User: The target is a protein-tyrosine phosphatase family protein from Limnohabitans sp. Rim8.

Target sequence: MNSKNLSSLDMDFVPTPWHGQIAMSSCPGRGDAAAAPEDILVADVEHLKRQGIRTVVSLLETAELERLGAKTLSHHLGLHGITWHQLPVVDFGVPSLAVTAQWCRLIPELTQTLQTGPILVHCAHGKGRSGTLVATLFKAWGWTSDEAVKHVRRHRPGAIETLKQESYVYAFELPL

Starting minibinder: MKRERLLERMREFLEYLEEQAPKLRAAYAKSSSSDSGSRDERQFQRIILASMMVGFMRSLIRRLEE

Predicted structure:
């Protein structure tokens, strides 16, 4: 955990070919047990706003969001004009075929958003599932799998946690 | 030698997949604006599966060549 106060996210930025960078973080609202969960979530979303985040992609199942203190995440993001997308991926897993299809359809919107500002991609800790999908963005932009994985891991140490997740990145190809 | 034969078979399968993926994309484009959205979604998922099978096979061949 970073040495900042309870409102700070564990957050790294991954440089892109565009103006905006890709932030990766732990789940907003996840914090010190001493603080009220809703206060942590509000502070984390305010921090995302201060960082200029335009869009948040949550890779958590709904029950997982609730357990991590982020039940009202979409509401608070909306108050700040931040777009929210949920693509549920099981912990330590990879996107299902249906979620991969949603992701592929979302990539052009995220790419366009990155022309003007940063996005956030997060899961519980912001490493396994998040690293996996962020690497596939670089692949969509023409990077090799090796380049994409190295780049994400350089800026978010420990990203892409399992062999299955790594294999997903290597297999990933845009469908159209 | 056994490794070389496996790689040759894997490359043949990869070529097959690479020939099929454009056919699936062409069929998807032809399936036009009918009111069968769930069918369009299944066909899109088939294209994704085929594309990722190509990616997977390329990755496996590369690792075995190392």
């Amino acid at each position: 955990m970073n040495s900042k106060n309870l409102s700070s996210l564990d957050m790294d930025f991954v440089p892109t070919p565009w103006h905006g960078q890709i932030a990766m973080s732990s789940c907003p609202g996840r914090g010190d047990a001493a603080a009220a969960p809703e206060d942590i979530l509000v502070a984390d979303v305010e921090h995302l706003k201060r960082q200029g985040i335009r869009t948040v992609v949550s890779l958590l199942e709904t029950a997982e969001l609730e357990r991590l203190g982020a039940k009202t995440l979409s509401h608070h993001l909306g108050l700040h004009g931040i777009t929210w997308h949920q693509l549920p991926v099981v912990d330590f897993g990879v996107p299902s075929l249906a979620v991969t299809a949603q992701w592929c359809r979302l990539i052009p919107e995220l790419t366009q958003t990155l022309q003007t500002g940063p996005i956030l991609v997060h899961c519980a800790h912001g490493k396994g599932r998040s690293g996996t999908l962020v690497a596939t963005l670089f692949k969509a932009w023409g990077w090799t799998s090796d380049e994409a994985v190295k780049h994400v891991r350089r800026h978010r140490p420990g990203a892409i946690e399992t062999l299955k997740q790594e294999s997903y990145v290597y297999a990933f190809e845009l469908p159209l | 030698m056994k490794r070389e034969r496996l790689l040759e078979r894997m490359r043949e399968f990869l070529e097959y997949l690479e020939e099929q993926a454009p056919k699936l994309r062409a069929a998807y484009a032809k399936s036009s604006s009918s009111d069968s959205g769930s069918r369009d979604e299944r066909q899109f998922q088939r294209i994704i599966l085929a594309s990722m099978m190509v990616g997977f096979m390329r990755s496996l061949i590369r690792r075995l060549e190392e």

Expert: All structures and binding outcomes here are computed predictions, not measurements.

User: Is the I48V, R63E variant going to bind the target worse?

Expert: No, it is predicted to bind better, and becomes the parent. On the binder's second helix, Val48 meets the same target residues as isoleucine: Leu97, Thr100, Ala101 and Pro175. Glu63 gives up arginine's faint contact with target Glu166 and Tyr170, while binder Ser51 gains contact with Glu173. The smaller valine may seat more easily, but neither swap is tested alone.

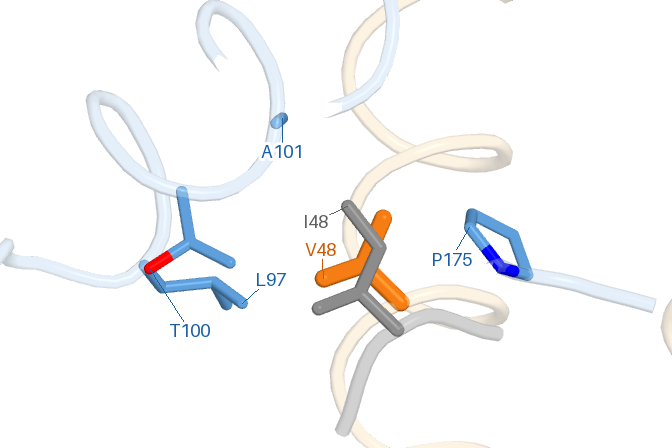
I48V beside target Leu97, Thr100, Ala101 and Pro175, with the old side chain gray, the new orange and the target blue. Throughout, dashed lines are the polar contacts of just the one model drawn; the description keeps to bonds found in a majority of the models.

User: Which binds more strongly, the parent or Y28V with F44Y?

Expert: The parent, by a wide predicted margin. Binder Phe44 lies against target Ala101, Cys104, Arg105 and Pro175; tyrosine loses Cys104, perhaps because its hydroxyl fits poorly there. On the first helix, Val28 drops tyrosine's light touch on Arg105, and binder Arg25 loses its hydrogen bond to the Pro175 backbone.

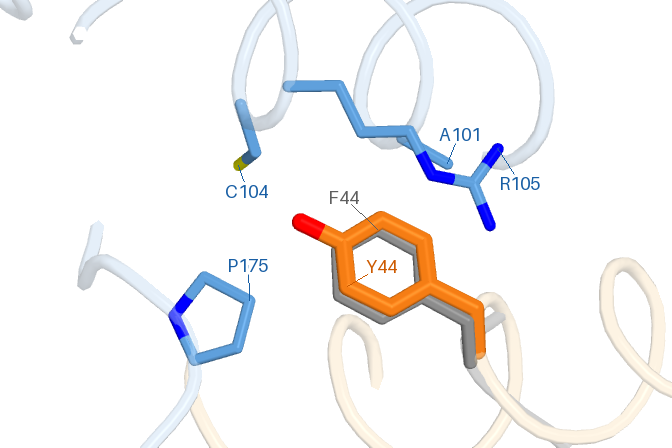
F44Y with target Ala101, Cys104, Arg105 and Pro175.

User: Would binding be better or worse after Y28I and S59T?

Expert: Worse, the prediction suggests. Binder Thr59 only grazes target Tyr170, as serine does. Ile28 loses Arg105, and binder Arg25 lets go of Pro175 and Leu176, despite new contacts farther along its helix. Both Tyr28 replacements coincide with losing Arg25's hydrogen bond, so the ring may help position that helix.

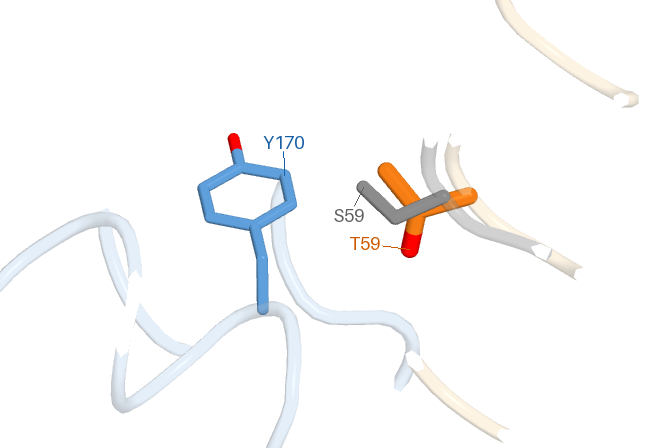
S59T beside target Tyr170.

User: Would R25L with F44N disrupt binding?

Expert: Yes, severely in the prediction, which finds no reliable placement for the binder. Leucine cannot make binder Arg25's hydrogen bond to target Pro175, and small, polar asparagine probably cannot cover the surface under Phe44.

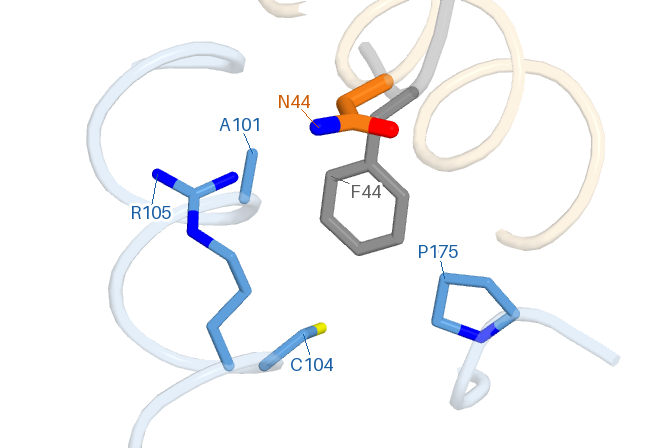
F44N with target Ala101, Cys104, Arg105 and Pro175.

User: Briefly, how do D40K and F44E change binding?

Expert: They sharply erode predicted binding. Binder Glu44 forms a salt bridge with target Arg105 but abandons Cys104 and Pro175. The bridges from binder positions 40 and 41 to Arg105 vanish, and Val48 loses Leu97 and Pro175. A charge pair seems a poor substitute for the ring, though Lys40 may also be repelled by Arg105.

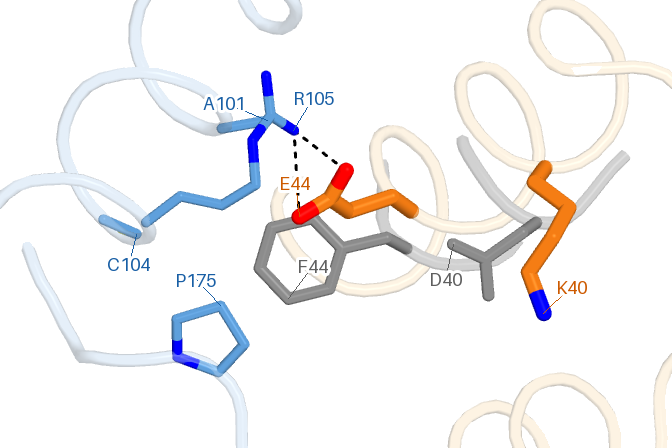
F44E and D40K with target Ala101, Cys104, Arg105 and Pro175.

User: Is the E41L, V48A variant going to bind worse?

Expert: Yes, far worse by prediction, with no dependable docking. Leucine removes the charge that pairs binder Glu41 with target Arg105, and alanine may be too short to fill Val48's place between Leu97 and Pro175.

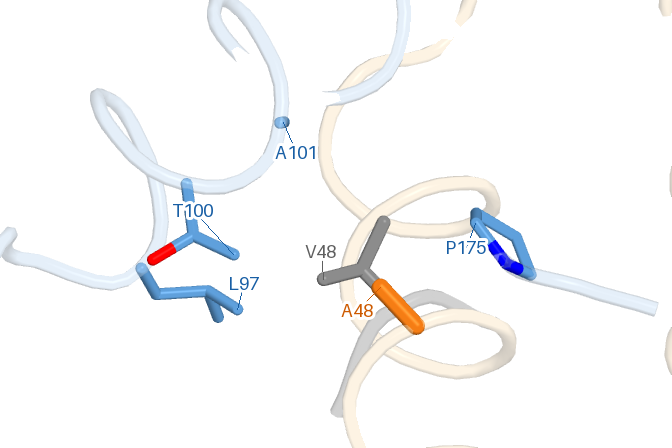
V48A, overlaid on the parent's pose, with target Leu97, Thr100, Ala101 and Pro175.

User: How does F56V with R58S rank against the parent?

Expert: The parent is expected to bind more strongly. Binder Val56 sits closer against target Ala171 than phenylalanine does, but Ser58 loses arginine's salt bridge to Glu173. That missing charge pair is the likelier cost.

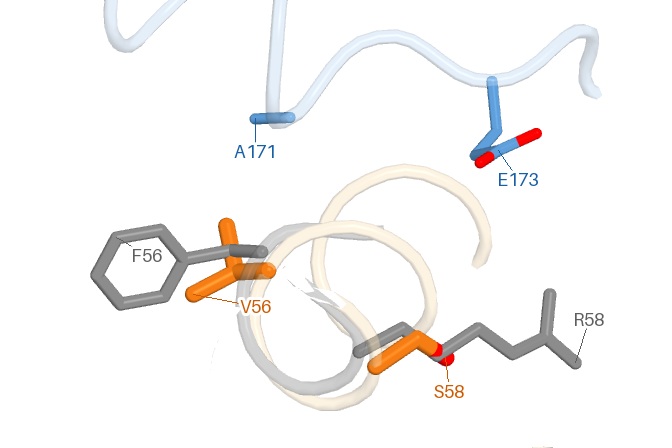
F56V and R58S with target Ala171 and Glu173.

User: Better or worse after E41Y and M52K?

Expert: Much worse, as modelled, and the binder's position becomes uncertain. Its Met52 normally nestles against target Tyr168, Ala171 and Phe172, a nonpolar patch that probably resists lysine's charge. Tyr41 also lacks the charge for a salt bridge to Arg105.

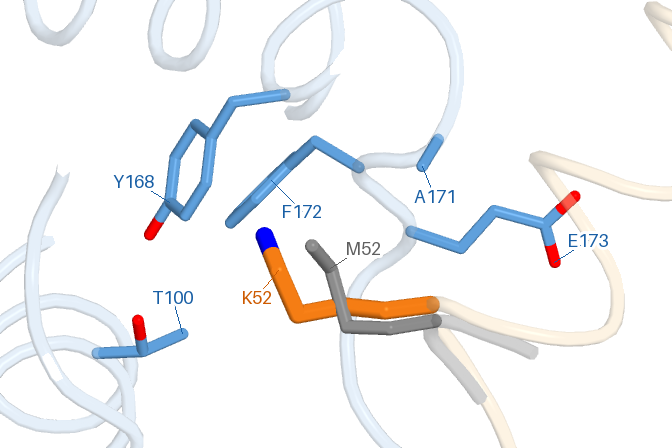
M52K, overlaid on the parent's pose, with target Thr100, Tyr168, Ala171, Phe172 and Glu173.

User: Would E41M, Q45M, S51G and G55N disrupt binding?

Expert: Yes, predicted binding falls steeply, and no convincing complex emerges. In the parent, binder Glu41 pairs with target Arg105, Gln45 rests on Leu97 and Ala98, and Ser51 touches Glu173. Glycine at 51 could loosen the helix, and asparagine could crowd Gly55's spot by Tyr170 and Ala171, but the causes cannot be separated.

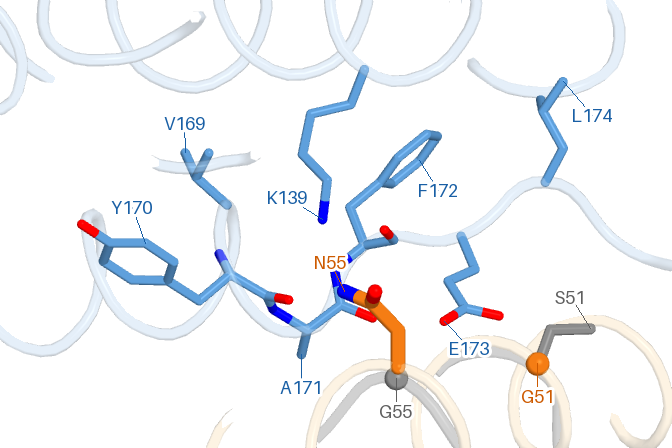
G55N and S51G, overlaid on the parent's pose, with target Lys139 and Val169 through Leu174.

User: What do A21K and F56H do to binding?

Expert: They boost predicted binding, and both carry forward. Binder Ala21 makes no lasting contact, whereas lysine reaches from the first helix to form a salt bridge with target Glu173. His56 lies against Ser167 and Ala171, where phenylalanine only brushes Ala171. Either gain could outweigh binder Ser51's weakened contact with Glu173.

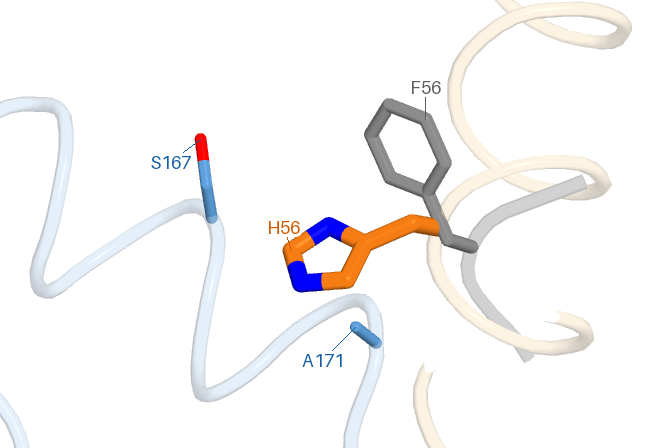
F56H with target Ser167 and Ala171.

User: Will the D40L, E41Q, S51D, H56D variant bind worse?

Expert: Yes, it is expected to be far worse, without a trustworthy bound arrangement. The binder loses both acids near target Arg105 and the ring against Ser167 and Ala171. Its Asp51 would also sit near Glu173, where like charges may repel.

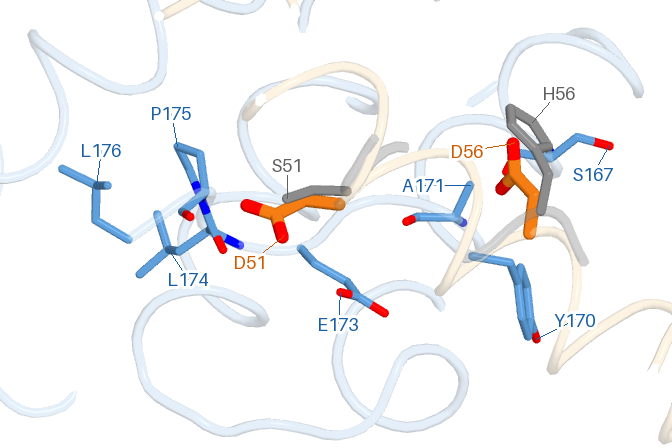
S51D and H56D, overlaid on the parent's pose, with target Ser167, Tyr170, Ala171 and Glu173 through Leu176.

User: Which is stronger, the parent or Q45T with M52A?

Expert: The parent, according to the prediction. Binder Ala52 loses target Tyr168 and Phe172 and scarcely reaches Ala171, while Thr45 keeps Leu97 but loses Ala98. Binder Glu41's salt bridge and Ile47's contact with Leu176 go too. The shorter side chains probably leave the surface underfilled.

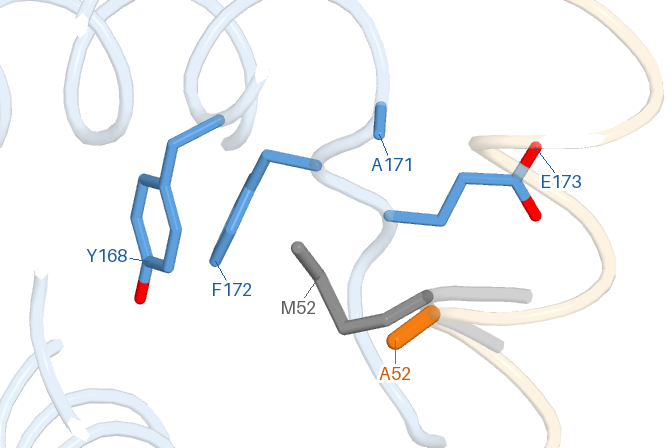
M52A with target Tyr168, Ala171, Phe172 and Glu173.

User: Would binding be better or worse after D40E, I47L, A50V and S59H?

Expert: Better, as computed, and this becomes the parent. Binder His59 rests against target Tyr170, which serine only skims. Leu47 keeps Pro175 and Leu176, Glu40 stays at the edge of Arg105, and position 50 remains out of contact. Binder Phe44 loses Leu176. The ring contact at 59 is a plausible source of the gain, though it is not isolated.

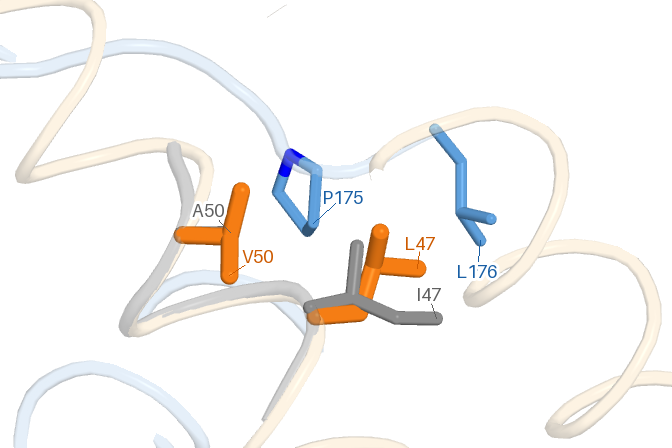
I47L and A50V with target Pro175 and Leu176.

User: Would E41A with L49D disrupt binding?

Expert: No, predicted binding looks undisturbed, and the parent stays. Binder Ala41 loses the salt bridge to target Arg105, but Glu40 takes it over, suggesting that a neighboring acid can serve. Asp49 largely withdraws from Leu97, while binder Met52 gains that contact and Gln45 trades its packing for a hydrogen bond to Leu97's backbone. Binder Tyr28's hydrogen bond to Arg105 is lost.

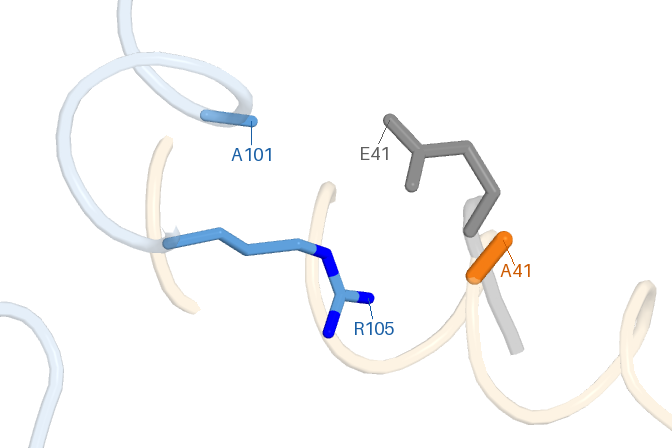
E41A with target Ala101 and Arg105.

User: How do P22A and R58K change binding?

Expert: They leave predicted binding about the same, so neither is kept. Binder Lys58 preserves the salt bridge to target Glu173, suggesting either positive side chain works. Position 22 stays off the interface, and binder Lys21's added contacts with Leu174 and Pro175 bring no evident benefit.

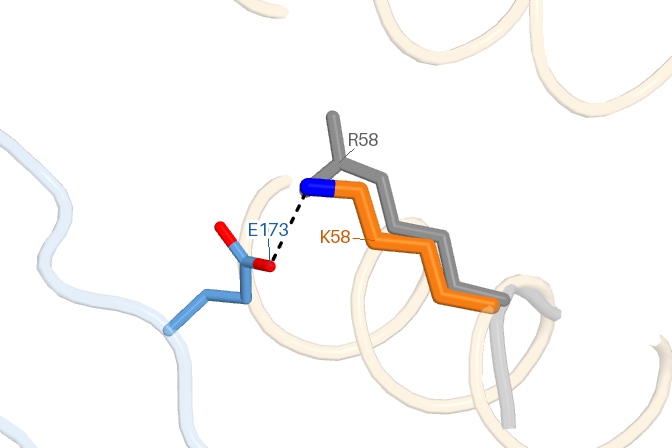
R58K beside target Glu173.

User: Which design is best overall?

Expert: The one combining A21K, D40E, I47L, I48V, A50V, F56H, S59H and R63E. It is predicted to bind far better than the start, with a confidently modelled interface.

Final sequence: MKRERLLERMREFLEYLEEQKPKLRAAYAKSSSSDSGSREERQFQRLVLVSMMVGHMRHLIRELEE

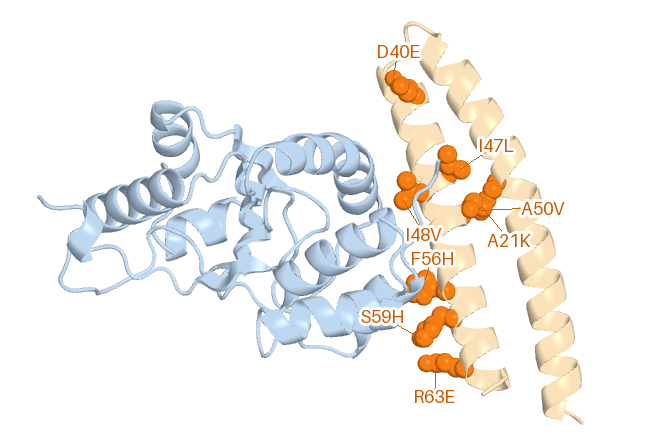
The final complex, with the target pale blue, the binder pale orange and changed side chains as orange spheres.

User: What does this target want from a binder?

Expert: The predictions favor a nonpolar core on the binder's second helix: phenylalanine at 44 against target Ala101, Cys104 and Pro175, valine at 48 between Leu97 and Pro175, leucine or isoleucine at 47 on Pro175 and Leu176, and methionine at 52 against Tyr168 and Phe172.

Around that core, they favor an acid at binder 40 or 41 for target Arg105, and positive charges at 21 and 58 for Glu173. Binder Arg25 and Tyr28 supply hydrogen bonds, while histidines at 56 and 59 cover target Ser167, Ala171 and Tyr170.

They disfavor polar replacements at 44, alanine at 48 or 52, lysine at 52, and leaving target Arg105 without an acidic partner. Since every variant combines swaps, these single-position preferences remain inferences.